User: The target is the BRCT domain of DNA ligase from Dehalococcoides mccartyi.

Target sequence: NKNMPFSGMEFVVTGKLESFSREEAQEKIRSLGGTAKDNVTKATNYLVVGADAGSKLTKARSMGVKELSEREFINMLEQS

Starting nanobody, numbered sequentially: QVQLQESGGGLVQAGGSLRVSCAASGRTSGRLDMAWFRQAPGKEREFLAAMKIGGRTLYGDSVRGRFTISRDYAKNSVDLQLDGLRPEDTAVYYCAADDRYTRDVSESVYEYWGQGTQVTVSS

Structure prediction before any mutation:
């Protein structure tokens, strides 16, 4: 558990990604030990931001949640 | 908003070993890519080693085989074991960090820097 790359990290995916469906991105997060949720909270570590992101982006900014572009998310997956 | 603090520097005889540590603190919602650099007087800052978020390691050519980087996820720290030290390893050793997760390890990639810890190797 604590040895997995994303263990203890919580993600929310919003908007449309070019390389993944939302479900595919969530499955990849979980396979690396992370948690994928539908809603941004104070516990959220990362918001993965695709095209046409909506109110989740506004909420993440108000809470100071780290935003990842799709390229940054892919980079993160490749370095795991 | 991220602060890095190095420790473990000091004076050691040639052939000896030291372990330098870097602790990250401050406001971050995620984990950091972390790296070690050094700078000797009158020289440019030199890349030594990097630990990427998923555990991948990279080493500079001058230190490959002698220095070993490791991460302790529970302590949120990254250590550099310095073995086989030589007088030319004398330098200030800097911890650096970034949260954009690029493959690049050049100095310009890293947004956060510690103040450095002095390592002095006597002959």
């Amino acid at each position: 558990n604590k040895n997995m790359p994303f263990s203890g990290m919580e993600f929310v995916v919003t908007g449309k990604l070019e390389s993944f469906s939302r479900e595919e991105a969530q499955e990849k997060i979980r396979s690396l030990g992370g948690t994928a949720k539908d809603n941004v909270t104070k516990a959220t570590n990362y918001l993965v931001v695709g095209a046409d992101a909506g109110s989740k982006l506004t909420k993440a900014r108000s809470m100071g949640v780290k935003e990842l572009s799709e390229r940054e998310f892919i980079n993160m997956l490749e370095q795991s | 908003q991220v602060q890095l603090q190095e420790s473990g520097g000091g004076l050691v005889q040639a052939g000896g070993s030291l372990r330098v540590s870097c602790a990250a603190s401050g406001r971050t919602s995620g984990r950091l890519d972390m790296a070690w650099f050094r700078q000797a007087p009158g020289k440019e800052r030199e890349f030594l080693a990097a630990m990427k978020i998923g555990g991948r390691t990279l080493y500079g050519d001058s230190v490959r085989g002698r220095f070993t980087i490791s991460r302790d996820y529970a302590k949120n720290s990254v250590d550099l074991q310095l073995d086989g030290l030589r007088p030319e390893d004398t330098a200030v050793y800097y911890c650096a960090a970034d949260d954009r997760y690029t493959r690049d390890v050049s100095e310009s990639v890293y947004e956060y820097w510690g103040q450095g810890t002095q390592v002095t190797v006597s002959s």

Model: All structures and binding effects here are computational predictions, not experimental measurements.

User: Is binding impaired by Asp99→Arg in the binder?

Model: Yes, it is predicted to be severely impaired. Asp99, in CDR3, rests against the target's Lys66 and forms a salt bridge with it. The variant has no reliable binding pose, plausibly because arginine turns that attraction into repulsion between positive charges. The starting design remains the current lead.

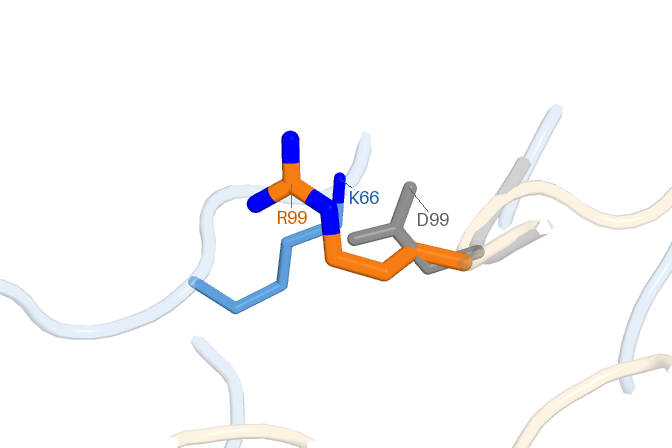
Asp99→Arg near the target's Lys66, overlaid on the earlier pose, with the old side chain gray, the new one orange and target residues blue. Only one of the repeated predictions is pictured each time, with dashes for its possible hydrogen bonds; the text goes by what most predictions agree on, which may be fewer bonds.

User: Does Arg103→Met make the binder less effective?

Model: Yes, less effective in the predictions. Arg103, also in CDR3, makes a salt bridge with the target's Glu78. Methionine is long but uncharged, so it cannot replace that pairing, and the variant cannot be placed on the target with confidence. Arg103 stays.

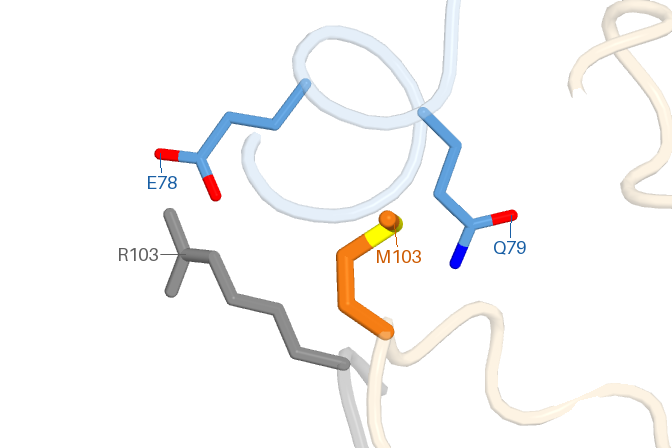
Arg103→Met with the target's Glu78 and Gln79.

User: Is Tyr101→Arg + Thr102→Pro a gain or a loss for binding?

Model: Seemingly a large loss, as modelled. In CDR3, Tyr101 hydrogen-bonds to the target's Tyr46 and lies against Tyr46, Leu68 and Met76, while both binder residues bond through their backbones to the target's Gln79. No dependable pose emerges for the variant. Arginine puts charge on a greasy patch, and proline restricts the backbone and removes its NH, so either could be responsible. Neither is kept.

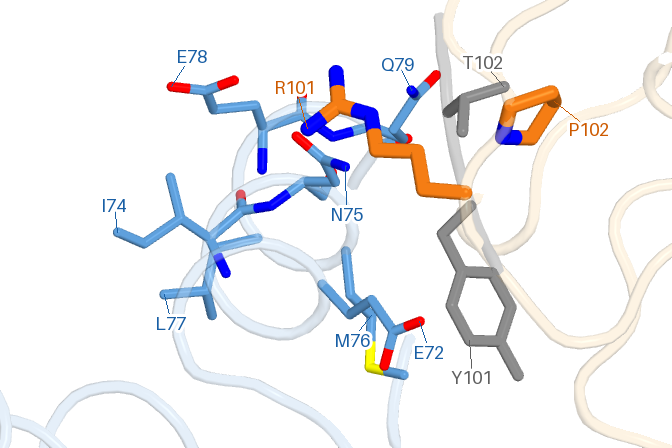
Tyr101→Arg + Thr102→Pro overlaid on the earlier pose, near the target's Asn75, Met76 and Gln79.

User: Is Arg31→Trp likely to harm binding?

Model: Yes, the predictions suggest harm. Arg31, in CDR1, hydrogen-bonds to the backbone of the target's Pro5 and Ser7, leans on Met9, and uses its own backbone to bond to Tyr46. With tryptophan the pose is uncertain. A rigid, bulky ring probably cannot reach those backbone oxygens as a flexible, charged chain does, and the edit is dropped.

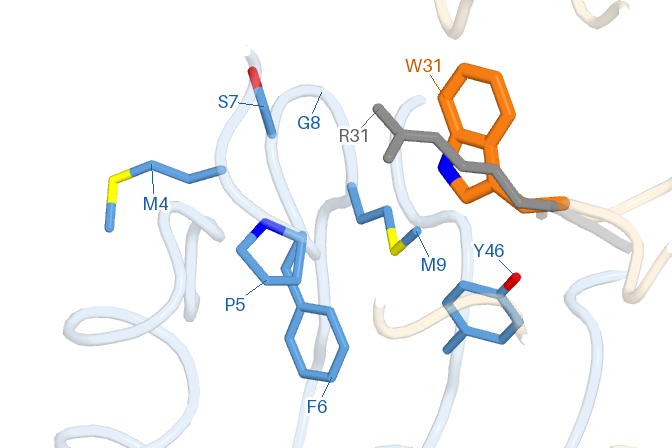
Arg31→Trp with the target's Pro5, Ser7, Met9 and Tyr46.

User: Does Ile53→Val impair binding?

Model: Not at all; predicted binding is enhanced. This CDR2 position touches the target's Met9 and Met76 with either side chain, and the binder's Arg56 now also settles against the target's Gln79. Valine is one carbon smaller and may let the loop sit more comfortably while keeping its hydrophobic contacts. This variant becomes the current lead.

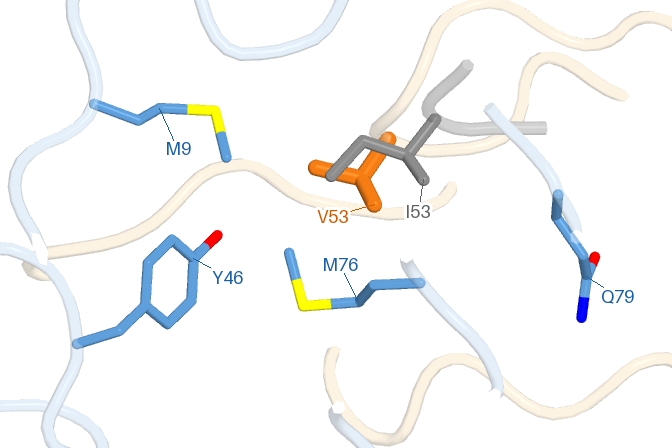
Ile53→Val with the target's Met9, Tyr46, Met76 and Gln79.

User: Does Ser29→Leu render the binder less effective?

Model: Yes, it is expected to be far less effective. Ser29, in CDR1, sits against the target's Asn45, bonds to it through its backbone, and hydrogen-bonds to the backbones of Asn45 and Lys66. The leucine variant yields no trustworthy pose. It lacks the hydroxyl and may be too large for this polar spot, so serine stays.

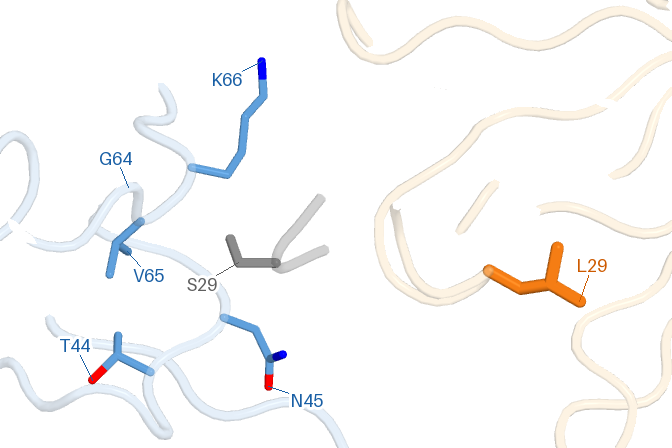
Ser29→Leu overlaid on the earlier pose, near the target's Asn45 and Lys66.

User: Would you call Arg56→Lys + Leu58→Tyr a gain or a loss?

Model: A gain, going by the predictions. Both positions are in CDR2. Lys56 keeps arginine's contact with the target's Gln79 and adds a hydrogen bond between their backbones. Leu58 has no consistent contact, whereas Tyr58, with its polar hydroxyl, hydrogen-bonds to Gln79 too. The two bonds may secure the end of the target chain, though the credit cannot be divided. Both edits enter the current lead.

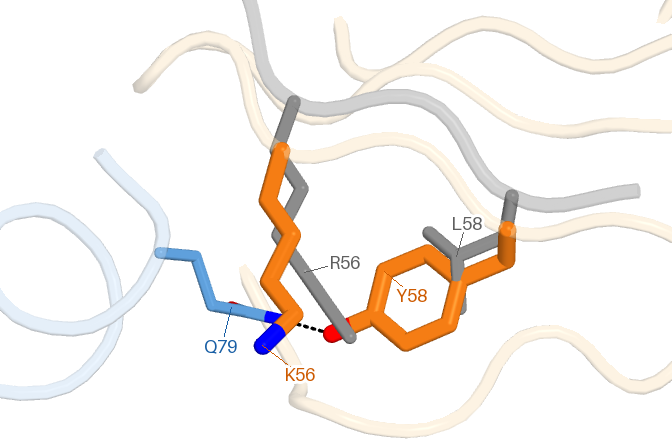
Arg56→Lys + Leu58→Tyr with the target's Gln79.

User: Is Lys56→Arg + Asp98→Asn likely to be harmful?

Model: Yes, it is predicted to be very harmful. The restored Arg56 keeps lysine's contacts with the target's Gln79 and adds a hydrogen bond to the backbone of Glu78. Position 98, in CDR3, makes no lasting target contact as either residue, but the neighbouring Asp99 loses its salt bridge to the target's Lys66. Removing Asp98's charge might unsettle the loop, although neither edit is tested alone. The current lead stands.

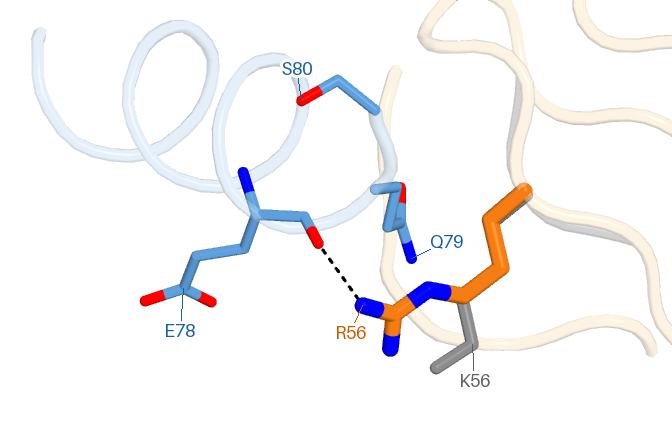
Lys56→Arg with the target's Glu78, Gln79 and Ser80.

User: Is binding impaired by Arg31→Pro?

Model: Yes, greatly impaired in the model, with no convincing pose. Proline cannot reproduce arginine's reach to the backbone of the target's Pro5 and Ser7. It also stiffens CDR1 and lacks a backbone NH, which may cost the bond to the target's Tyr46. Arginine is retained.

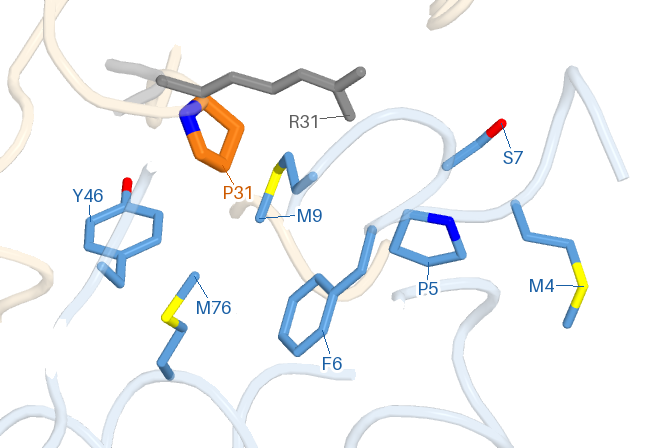
Arg31→Pro with the target's Pro5, Ser7, Met9 and Tyr46.

User: Does Thr102→Ser make the binder less effective?

Model: No, it is predicted to be about equally effective. In the current lead, Thr102 only grazes the target's Asn75 and Gln79, while Ser102 makes a backbone hydrogen bond to Gln79. Threonine's extra methyl group seems to matter little here, and the edit is not adopted.

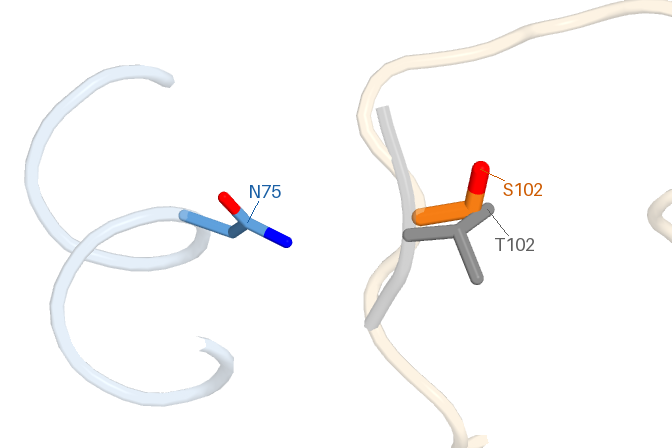
Thr102→Ser with the target's Asn75.

User: Is Tyr101→Ile a gain or a loss?

Model: Seemingly a loss, as computed. Isoleucine touches the target's Leu68, Asn75 and Met76, but gives up tyrosine's packing and hydrogen bond with Tyr46 and its backbone bond to Asn75. Elsewhere, the binder's Val53 and Gly54 gain backbone bonds to the target's Gln79, while the Tyr58 hydrogen bond and Asp99 salt bridge disappear. Hydrophobicity alone appears insufficient without the ring and hydroxyl, so Tyr101 stays.

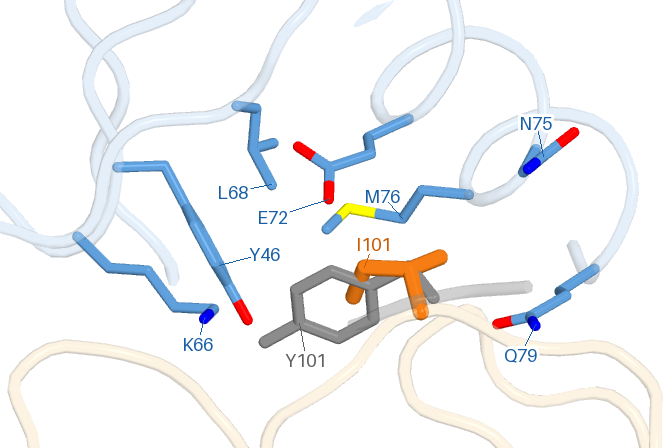
Tyr101→Ile with the target's Tyr46, Leu68, Asn75 and Met76.

User: Is Gly30→Ser likely to hurt binding?

Model: Yes, badly, according to the predictions. Gly30, in CDR1, just brushes the target's Asn45 and Tyr46. With serine the pose shifts, and position 30 brushes Met9 instead. The binder's Val53 gains contact with Met9, but Ser29 loses its packing and hydrogen bonds with the target's Asn45. Glycine may permit a backbone shape or close approach that serine cannot, and it is kept.

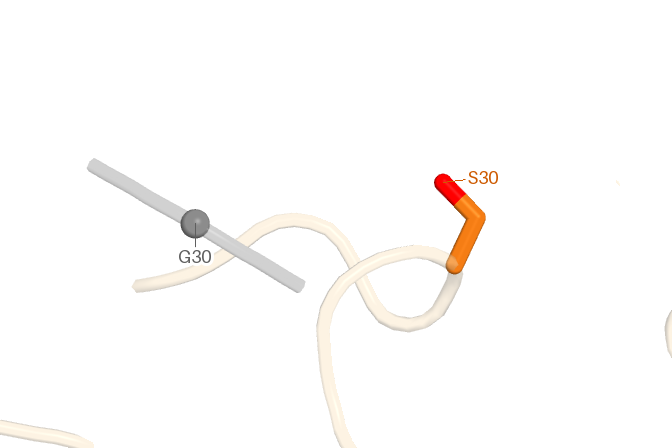
Gly30→Ser with the old binder overlaid on the new pose and no target residue near enough to draw.

User: Does Lys52→Thr impair binding?

Model: Yes, predicted binding is sharply impaired. Lys52, in CDR2, lies against the target's Gln79. Threonine keeps that contact and even adds a hydrogen bond to the Gln79 backbone, so the contacts do not explain the decline. The current lead keeps lysine.

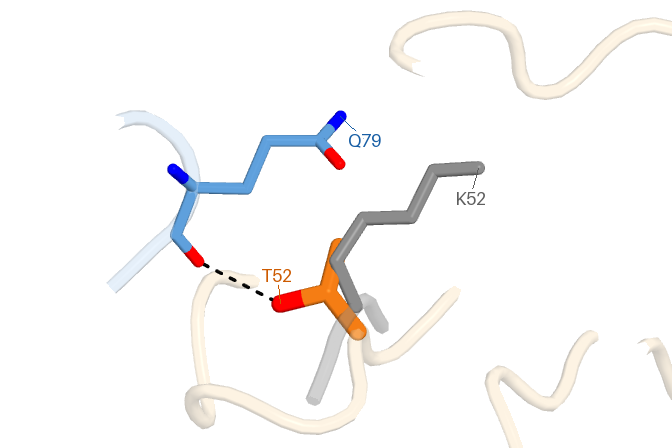
Lys52→Thr with the target's Gln79.

User: Does Gly54→Val render the binder less effective?

Model: No, it is predicted to be far more effective. Gly54, in CDR2, only skims the target's Pro5, Met76, Gln79 and Ser80. Valine nestles against Pro5, Phe6, Leu32, Leu77 and Gln79, apparently filling a mostly hydrophobic hollow that glycine leaves empty. The binder's Val53 also gains contact with the target's Phe6, and Lys56 gains packing and a backbone bond with the target's Glu78. The binder's Ser29 loses some contacts with Asn45 and Lys66, a cost the new packing seems to outweigh. This variant becomes the current lead.

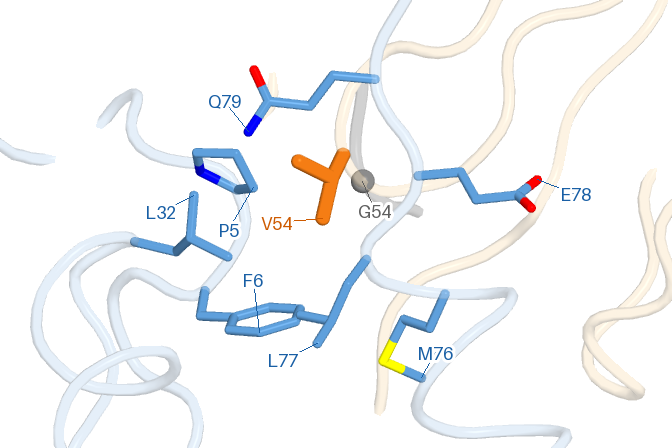
Gly54→Val with the target's Pro5, Phe6, Leu32, Leu77 and Gln79.

User: Is Thr57→Gln a gain or a loss?

Model: Seemingly neither; the predictions make it a wash. Thr57, in CDR2, hydrogen-bonds to the target's Ser80 through both backbone and side chain. Glutamine keeps only the backbone bond, which suggests the side-chain bond contributes little. The current lead is unchanged.

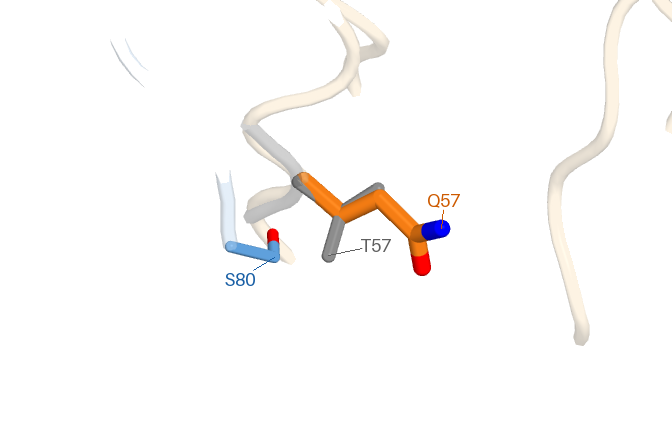
Thr57→Gln with the target's Ser80.

User: Is Arg100→Thr + Arg103→Tyr likely to be harmful?

Model: Yes, it is expected to be very harmful. Position 100, in CDR3, hardly reaches the target's Glu72 with either residue. Tyr103 contacts the target's Asn75, Glu78 and Gln79 and ends arginine's unfavorable closeness to Arg71, but trades the Glu78 salt bridge for a hydrogen bond. In CDR2, Val54 loses contact with the target's Leu32, and Lys56 and Thr57 lose backbone bonds to Glu78 and Ser80. The missing salt bridge would fit the methionine result, but Arg100→Thr may share the blame. Neither edit is kept.

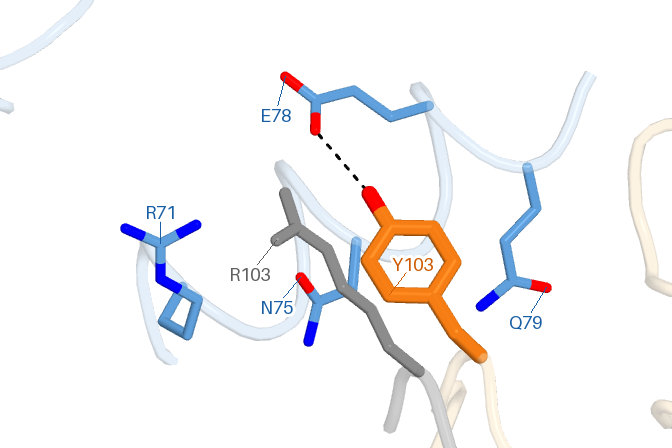
Arg103→Tyr with the target's Arg71, Asn75, Glu78 and Gln79.

User: Is binding impaired by Arg31→Lys?

Model: No, predicted binding is essentially preserved. Lysine keeps the contacts with the target's Ser7, Met9 and Tyr46, losing the hydrogen bond to Pro5 but touching Phe6. The binder's framework Asp72 also loses a hydrogen bond to the target's Asn3. Set beside tryptophan and proline, this suggests that a long, flexible, positive side chain is what counts. The current lead keeps arginine.

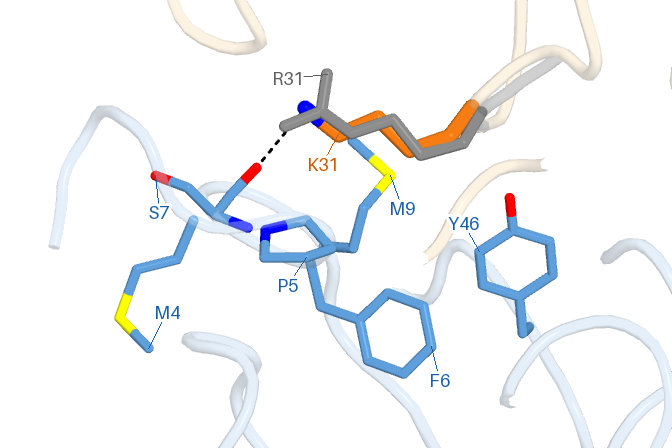
Arg31→Lys with the target's Pro5, Phe6, Ser7, Met9 and Tyr46.

User: Which design is best overall?

Model: The one carrying Ile53→Val + Gly54→Val + Arg56→Lys + Leu58→Tyr, all in CDR2. It is predicted to bind far better than the starting design, and its interface is modelled with confidence.

Its sequence is: QVQLQESGGGLVQAGGSLRVSCAASGRTSGRLDMAWFRQAPGKEREFLAAMKVVGKTYYGDSVRGRFTISRDYAKNSVDLQLDGLRPEDTAVYYCAADDRYTRDVSESVYEYWGQGTQVTVSS

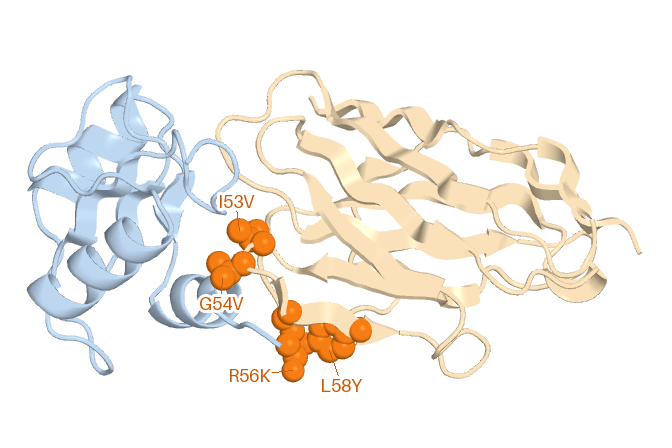
The whole final complex, with the target pale blue, the binder pale orange and side chains that differ from the start as orange spheres.

User: What does this target want from a binder?

Model: The predictions favor compact hydrophobic side chains in CDR2: Val54 against the target's Pro5, Phe6, Leu32 and Leu77, and Val53 against Phe6 and Met76. They also favor Lys52 and the Lys56 and Tyr58 pair, although Lys52 and Tyr58 show no steady contact in the final complex.

In CDR3, they favor Tyr101 on the target's Tyr46, Leu68 and Met76, flanked by complementary charges: Asp99 for the target's Lys66 and Arg103 for its Glu78. In CDR1, they favor small residues, Ser29 and Gly30, near the target's Asn45, and arginine or lysine at 31 to reach the backbone around Ser7. The binder's framework residues 72 to 74 also bond to the target's Asn3, but are not varied. Binder positions 57 and 102 tolerate glutamine and serine, respectively.

The predictions argue against reversing the charge at binder position 99, removing it at 103, enlarging 29 or 30, putting tryptophan or proline at 31, and giving up the tyrosine at 101.